Fitting an antibody to a LexA DNA-binding domain

How does an antibody cover a surface where an aromatic ring and small nonpolar groups sit among acids, bases and hydroxyls? Burying the first kind is usually favorable, while the others need partners to replace the water they lose. That is the problem posed by this largely helical site on a Streptomyces LexA repressor DNA-binding domain-containing protein.

Target sequence: MARHRVDYLTDTQERILRYIREQITERGEAPTVAEIGDHVGMTSRASVHYQLVELETKGAIAREPRRSRGIRLL

Starting antibody Fv, with heavy and light variable domains: VH: QVQLVQSGAEVKKPGSSVKVSCKASGGSFSDDLYHWVRQAPGQGLEWIGRIFPLEGKTNYNQKFKGRATITADKSTSTAYMELSSLRSEDTAVYYCARQEVETRRGLAYWGQGTLVTVSS VL: QIQLTQSPSSLSASVGDRVTITCSASSSINLLYWYQQKPGKAPKAWIYYATNLASGVPSRFSGSGSGTDYTLTISSLQPEDFATYYCQQEKNGVGTFGGGTKVEIK

Here is the predicted structure of the unmutated complex.
């Protein structure tokens, strides 16, 4: 399986990914879309979803539909 | 029901510009992605670029960077694509398409297409 | 930018035939889509995320693949399936289409 370690992240994407990693490590579960938005200063769920799909296309995360805490690190 | 209605056909001379409009109805305009795709006669689909109107973010096919400009007017729920320095090979049907940002299940809604003919 | 190569560019087949179309990416991708287009019409979303049928797509269609190699299969070709099929990917905000595969009646 090829690794996607050469895919570059924007500053915003790095902040989101770091937050996701921190929440999984400290709380044992992923943050919600709302919690991500609050952390990075995004007021719209659409803006957060935009970034999450970008991260998914880069192979950094996977999303489980219909689960509020369904983000997984890859 | 989501619907995309594009501006009418245009005939242009080489070296000029064209701006095609795409008016959206149904759903929330600013919360989705709007793509532009063209198809020359007898040819395949060619992705030009997209806009996320909520944040004004654009992305372009490298082939069109410098010639294509994609904009959106949230107050009229209309996306635009302008192509400058037109040449005969830019003759094509230009489509707008809407993609839900949350699900990203592909380009689910398409406009009717706008024929742009570039001839001297 | 990622290039998508479809094969074959065209094929002729009879009603009832099994048809397989391939799409190869120049580097690994995560979101792959398929579209059906009939002459004079806008494309229709057909398969998303490589394997999921869009609403209204008949179950004789299937998609498979991951990484760089993807396929669309029609298990038993019907008259309404004669069309051109395109693959499309999205990565880093940039989309690309394959060159298309035209499926014609034999």
């Amino acid at each position: 399986m090829a690794r996607h370690r050469v895919d570059y992240l924007t500053d915003t994407q790095e902040r989101i990914l770091r937050y996701i990693r921190e929440q999984i490590t400290e709380r044992g579960e992923a943050p919600t879309v709302a919690e991500i938005g609050d952390h990075v200063g995004m007021t719209s769920r659409a803006s957060v979803h935009y970034q999450l799909v970008e991260l998914e296309t880069k192979g950094a995360i996977a999303r489980e539909p219909r689960r509020s805490r369904g983000i997984r690190l890859l | 029901q989501v619907q995309l209605v594009q501006s009418g056909a245009e005939v242009k001379k080489p070296g000029s510009s064209v701006k095609v409009s795409c008016k959206a109805s149904g759903g929330s305009f600013s919360d989705d992605l709007y793509h532009w795709v063209r198809q020359a006669p007898g040819q395949g689909l060619e992705w030009i670029g997209r806009i996320f109107p909520l944040e004004g973010k654009t992305n372009y096919n490298q082939k069109f960077k410098g010639r294509a400009t994609i904009t959106a007017d949230k107050s009229t729920s209309t996306a635009y694509m302008e192509l400058s320095s037109l040449r005969s090979e830019d003759t094509a049907v230009y489509y707008c398409a809407r993609q839900e940002v949350e699900t990203r299940r592909g380009l689910a809604y398409w406009g009717q297409g706008t024929l742009v003919t570039v001839s001297s | 930018q990622i290039q998508l190569t479809q094969s074959p560019s065209s094929l002729s087949a009879s009603v009832g035939d099994r048809v397989t179309i391939t799409c190869s990416a120049s580097s690994s991708i995560n979101l792959l889509y398929w579209y059906q287009q009939k002459p004079g019409k806008a494309p229709k979303a057909w398969i998303y995320y490589a394997t999921n049928l869009a609403s209204g797509v008949p179950s004789r269609f299937s998609g498979s693949g991951s990484g760089t190699d993807y396929t669309l299969t029609i298990s038993s070709l019907q008259p309404e399936d004669f069309a051109t099929y395109y693959c499309q990917q999205e990565k880093n905000g940039v989309g690309t289409f394959g060159g298309g595969t035209k499926v014609e009646i034999k």

Numbering runs sequentially along each chain and follows no antibody convention. All structures here are modelled, and every verdict on binding is a prediction drawn from them rather than a measurement. Each design makes one edit to the incumbent, the best design so far, and is compared with it.

1. Q: What happens on changing heavy leucine 33 to glutamate in CDR-H1? A: The edit is predicted to weaken binding, so the starting design remains the incumbent. Leucine rests against target Tyr50, whereas the glutamate variant cannot be placed reliably. A charge probably suits that ring poorly, though there are no dependable new contacts to inspect.

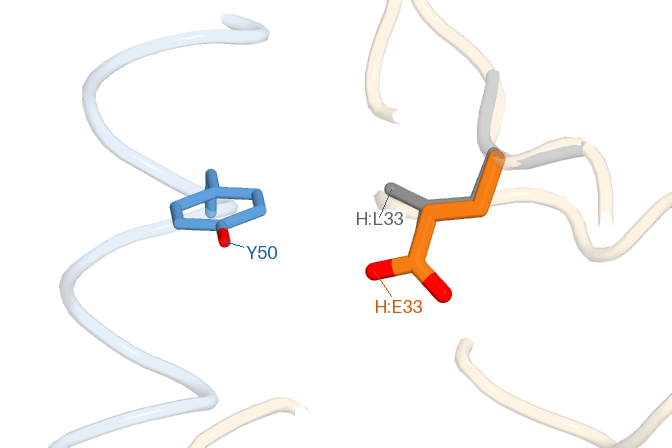
Heavy leucine 33 to glutamate is overlaid on the earlier pose beside target Tyr50, with the old side chain gray, the new one orange and target residues blue. The close-ups each come from a single predicted structure, whose polar contacts are dashed; the text goes by what most predictions agree on, which may be fewer bonds.

2. Q: How does heavy phenylalanine 52 to tryptophan fare in CDR-H2? A: The predicted effect is neutral, and phenylalanine stays. Either ring covers target Ala46, Ser47 and Tyr50, but the pose shifts. Target Tyr50 loses heavy Leu33 and Lys57 while gaining heavy Arg104, and heavy Arg50 loses its salt bridge to target Glu54. The larger ring seems to rearrange contacts without net benefit.

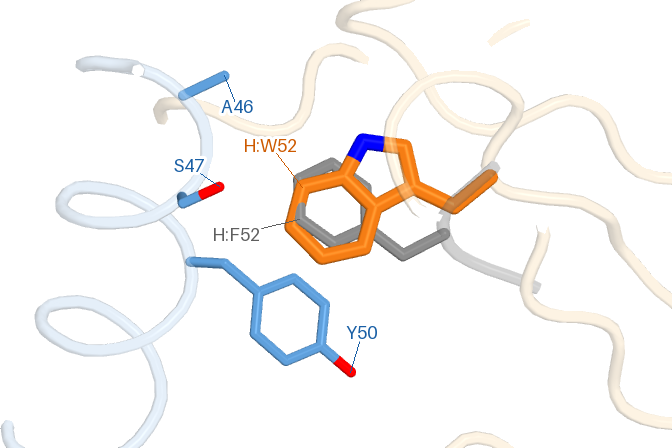
Heavy phenylalanine 52 to tryptophan is shown with target Ala46, Ser47 and Tyr50.

3. Q: What about heavy arginine 50 to tyrosine in the same loop? A: Predicted binding is about unchanged, and the incumbent stands. Arginine hydrogen-bonds to target Tyr50 and forms a salt bridge with target Glu54. The new tyrosine keeps a hydrogen bond to target Tyr50 and also leans against it, which may offset the missing bridge.

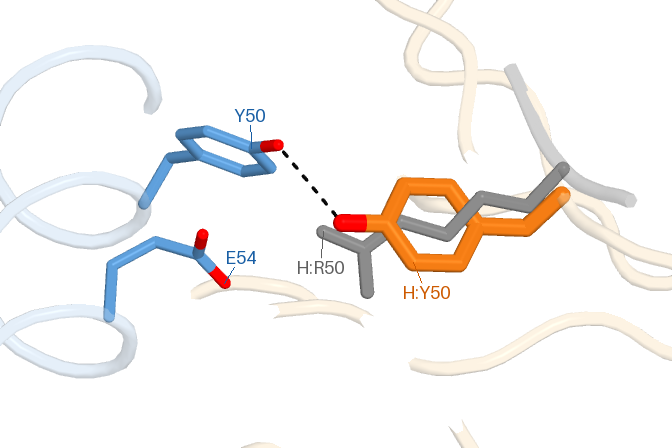
Heavy arginine 50 to tyrosine appears beside target Tyr50 and Glu54.

4. Q: What follows from heavy glutamate 55 to lysine, also in CDR-H2? A: The predicted effect is strongly negative, so glutamate stays. It accepts a hydrogen bond from target Ser47, while the lysine variant yields no trustworthy pose. Lysine's charged tip cannot accept that bond, a plausible but perhaps partial explanation for so large a loss.

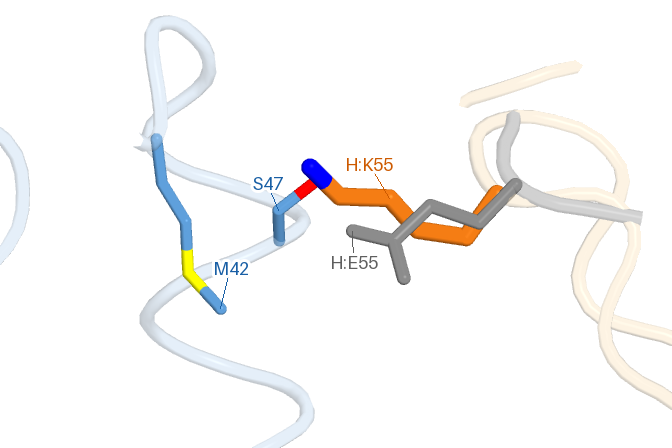
Heavy glutamate 55 to lysine is overlaid on the earlier pose near target Met42 and Ser47.

5. Q: In CDR-L3, what does light glycine 93 to leucine do? A: The modelled interface holds level, and the edit is set aside. Glycine's backbone hydrogen-bonds to target Glu54; leucine touches that residue and bonds through its backbone to target Thr57. Gains elsewhere, including light Tyr48 reaching target Pro65 and Arg66, apparently balance losses such as the bridge from heavy Arg50 to target Glu54.

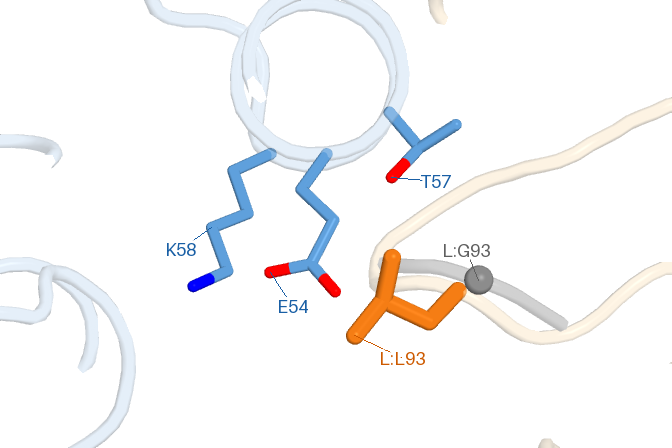
Light glycine 93 to leucine is shown with target Glu54, Thr57 and Lys58, the old binder overlaid on the new pose.

6. Q: Does heavy leucine 54 to asparagine in CDR-H2 matter? A: Its predicted effect is negligible, leaving the incumbent in place. Leucine only grazes target Ser44, Ala46 and Ser47, whereas asparagine hydrogen-bonds to both serines. However, the pose shifts, costing heavy Arg50 its salt bridge and heavy Lys57 its contact with target Tyr50. New hydrogen bonds may also yield little when they merely replace bonds to water.

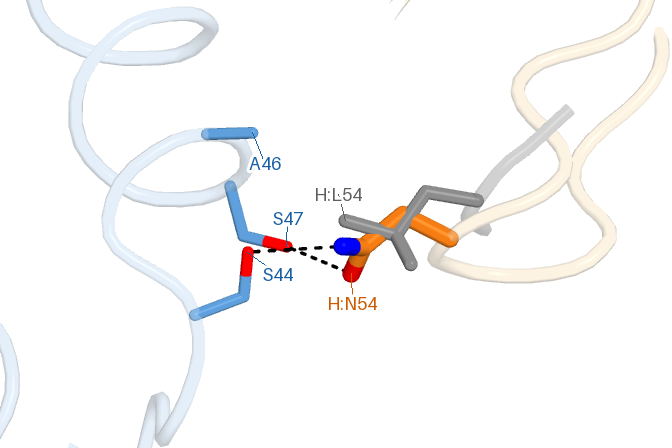
Heavy leucine 54 to asparagine appears with target Ser44, Ala46 and Ser47.

7. Q: What comes of light lysine 91 to leucine in CDR-L3? A: It is predicted to boost binding greatly, and this design becomes the incumbent. Lysine's salt bridge with target Asp7 disappears, and leucine just brushes target Thr57. Elsewhere, light Tyr48 meets target Pro65, and heavy Arg104 pairs with target Glu56 while nearing the like-charged target Arg63. These contacts do not readily explain the size of the gain; perhaps stripping water from lysine costs more than its bridge repays.

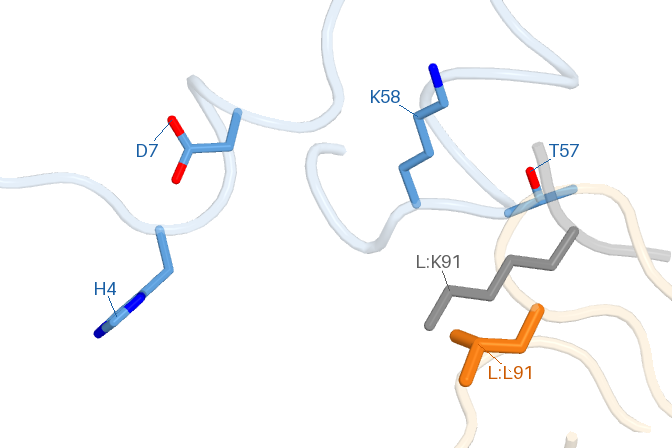
Light lysine 91 to leucine is shown among target His4, Asp7, Thr57 and Lys58.

8. Q: How does heavy lysine 57 to isoleucine in CDR-H2 compare? A: The modelled interface improves, and the edit is carried forward. Both residues lie against target Tyr50, but isoleucine brings no charge, which probably suits this spot. The pose also shifts: among other changes, heavy Val101 trades target Val53 for Tyr50, and heavy Arg104 leaves target Glu56 and Arg63.

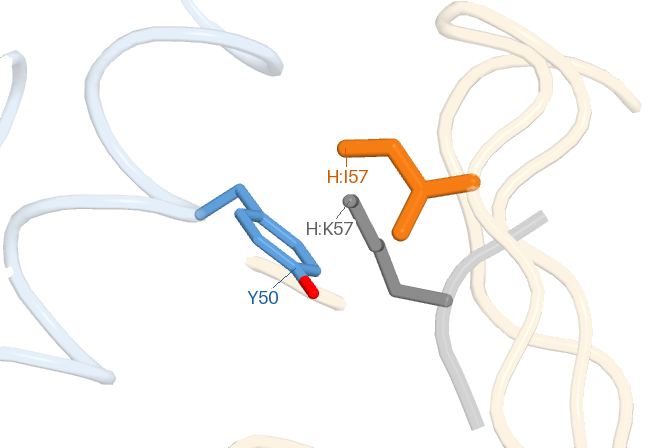
Heavy lysine 57 to isoleucine appears beside target Tyr50.

9. Q: And heavy isoleucine 57 to methionine? A: The complex is predicted to be about as stable, so isoleucine stays. Methionine keeps the contact with target Tyr50, although heavy Arg50 loses its salt bridge and heavy Glu55 fits less closely against target Ser47. Either nonpolar side chain seems adequate.

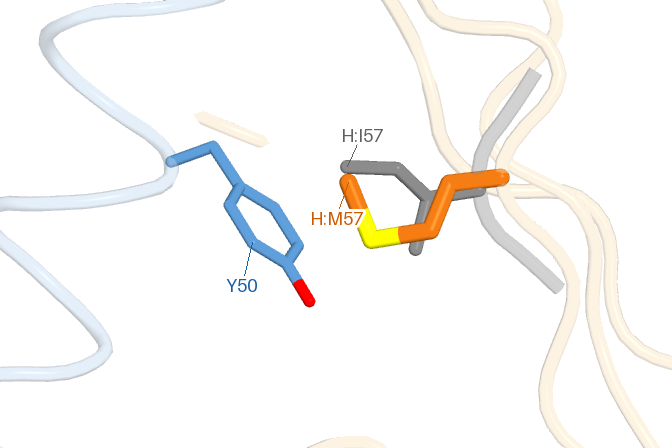
Heavy isoleucine 57 to methionine is drawn with target Tyr50.

10. Q: In CDR-L1, what is the effect of light asparagine 30 to tyrosine? A: It is predicted to diminish binding and is dropped. In the incumbent, asparagine touches target Arg3 and Thr57 and hydrogen-bonds to the backbones of target His4 and Thr57. Tyrosine lies against target Thr57 and Gly59 without those bonds, suggesting that bulk cannot replace a well-placed amide.

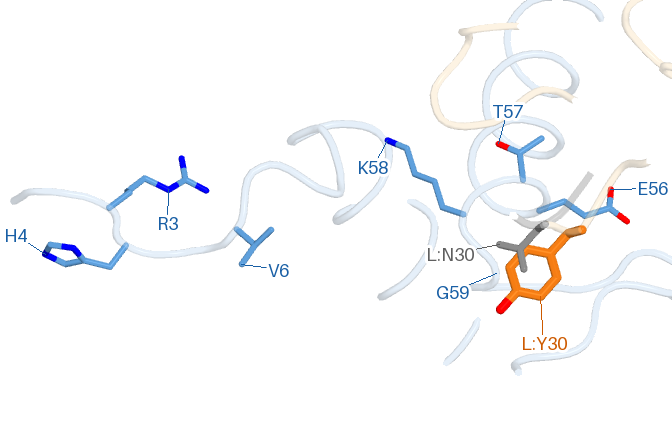
Light asparagine 30 to tyrosine is shown with target residues including Arg3, His4, Thr57 and Gly59.

11. Q: Back in CDR-H1, how does heavy leucine 33 to asparagine fare? A: The modelled interface deteriorates, and leucine stays. Asparagine scarcely reaches target Tyr50, which leucine contacts, and heavy Arg50 loses its bridge to target Glu54. Together with the glutamate design, this suggests a preference for a nonpolar side chain here.

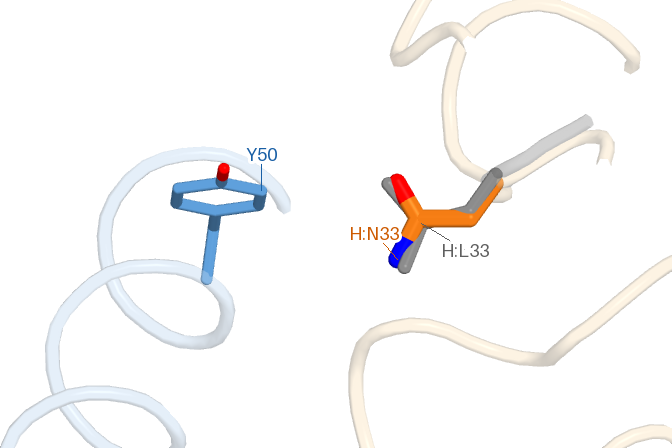
Heavy leucine 33 to asparagine appears next to target Tyr50.

12. Q: What does light leucine 91 to glutamate do in CDR-L3? A: It is predicted to destabilize the complex, so the incumbent stands. In the current pose, leucine nestles against target Val6 and Lys58. Glutamate keeps only the valine contact, though light Ser28 gains one with target His4. Leucine outranks both charged residues tried here, so nonpolar character probably matters.

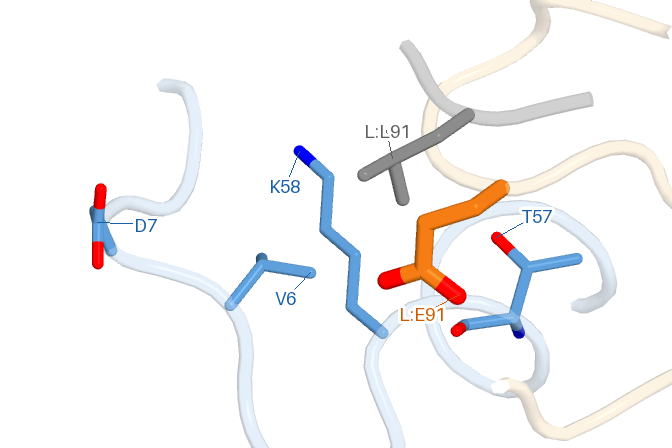
Light leucine 91 to glutamate is drawn with target Val6, Asp7, Thr57 and Lys58.

13. Q: What results from heavy phenylalanine 52 to tyrosine in CDR-H2? A: The predicted effect is negative, and phenylalanine is retained. Tyrosine still meets target Tyr50 but exchanges close packing against target Ala46 and Ser47 for hydrogen bonds to their backbones. Since the larger tryptophan is tolerated, the cost of burying a hydroxyl is a likelier cause than size.

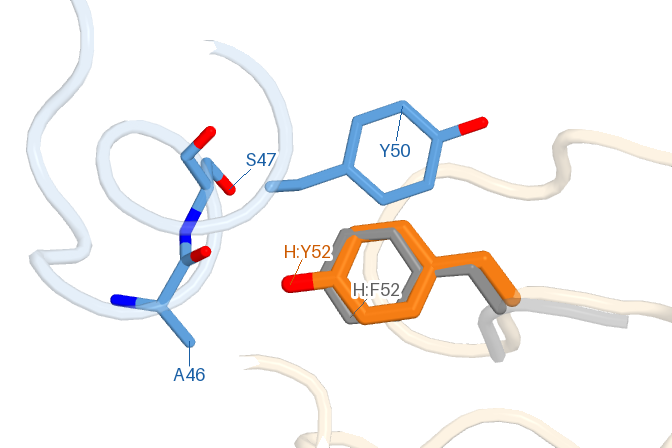
Heavy phenylalanine 52 to tyrosine appears with target Ala46, Ser47 and Tyr50.

14. Q: In CDR-H3, what about heavy arginine 104 to asparagine? A: The edit is predicted to strengthen binding and joins the incumbent. Arginine bridges to target Glu54 and hydrogen-bonds to the backbone of target Tyr50. Asparagine bonds instead to target Glu56, and both touch target Val53. Heavy Val101 gains contact with target Val53 and a backbone hydrogen bond to target Arg63, while heavy Leu54 reaches target Ala46. The shorter side chain may let the surfaces settle closer.

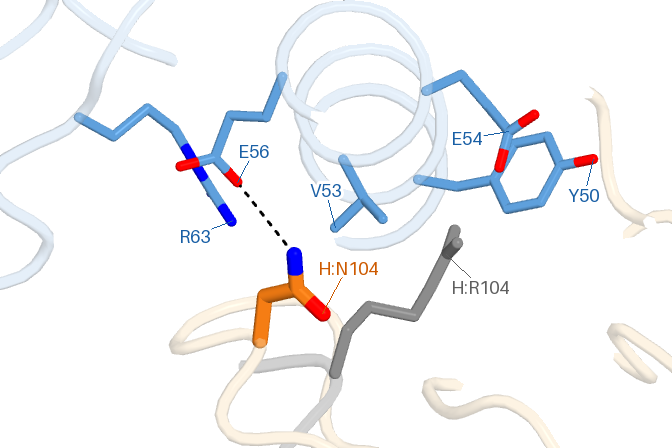
Heavy arginine 104 to asparagine is shown with target Tyr50, Val53, Glu54, Glu56 and Arg63.

15. Q: What follows from heavy asparagine 59 to methionine in CDR-H2? A: This is predicted to weaken binding, so asparagine stays. It only skims target Tyr50, and methionine finds no lasting partner. The harm may be indirect: heavy Arg50 loses its hydrogen bond to target Tyr50, heavy Leu54 leaves target Ala46, and light Asn30 leaves target Arg3.

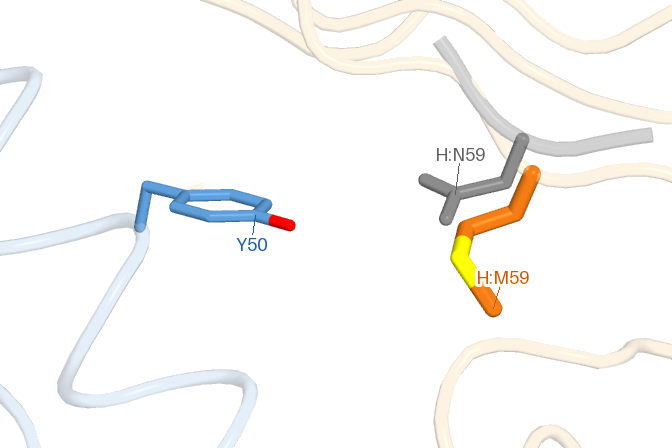
Heavy asparagine 59 to methionine is drawn with target Tyr50.

16. Q: How does heavy leucine 54 to valine fare in that loop? A: The predicted effect is neutral, and leucine remains. It contacts target Ala46, whereas the shorter valine hardly reaches target Ser44, Ala46 or Ser47. Heavy Glu55 draws closer to target Ser47, perhaps offsetting losses such as the bond from heavy Asn104 to target Glu56.

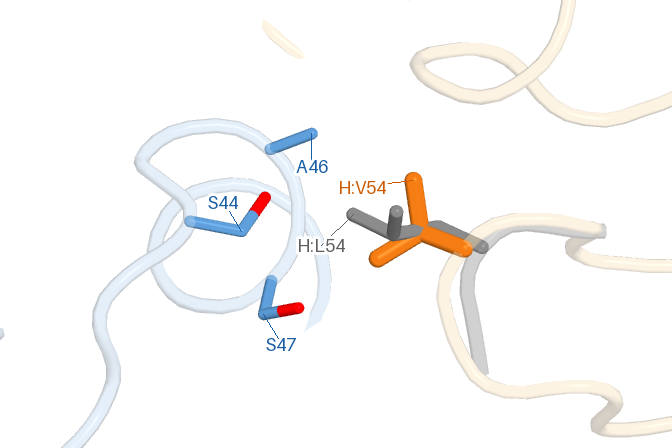
Heavy leucine 54 to valine appears with target Ser44, Ala46 and Ser47.

The best overall is design 14, combining light lysine 91 to leucine, heavy lysine 57 to isoleucine and heavy arginine 104 to asparagine. Its interface is confidently modelled, and it is predicted to bind far better than the start.

Final sequences: VH: QVQLVQSGAEVKKPGSSVKVSCKASGGSFSDDLYHWVRQAPGQGLEWIGRIFPLEGITNYNQKFKGRATITADKSTSTAYMELSSLRSEDTAVYYCARQEVETNRGLAYWGQGTLVTVSS VL: QIQLTQSPSSLSASVGDRVTITCSASSSINLLYWYQQKPGKAPKAWIYYATNLASGVPSRFSGSGSGTDYTLTISSLQPEDFATYYCQQELNGVGTFGGGTKVEIK

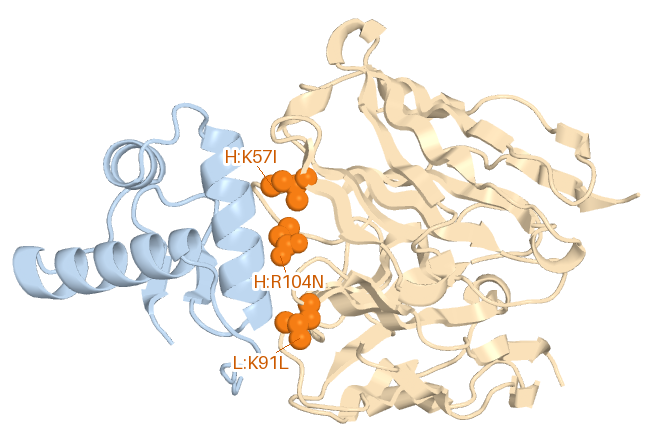
The whole final complex shows the target in pale blue, the binder in pale orange and side chains that differ from the start as orange spheres.

What does this target want? The predictions favor a nonpolar surround for target Tyr50: leucine at heavy 33, phenylalanine or tryptophan at heavy 52, and isoleucine or methionine at heavy 57. They also favor leucine at light 91, beside target Val6 and Lys58. Among polar residues, they prefer heavy Glu55 facing target Ser47, heavy Asn104 facing target Glu56, light Asn30 along the target backbone, and heavy Asn59 despite its slight contact. Heavy 50, heavy 54 and light 93 tolerate the alternatives tried.

The predictions argue against polar side chains at heavy 33, charge at light 91, lysine at heavy 55 or 57, and tyrosine at heavy 52 or light 30. They also favor judging each polar contact in context, since two of the three retained edits give up a salt bridge.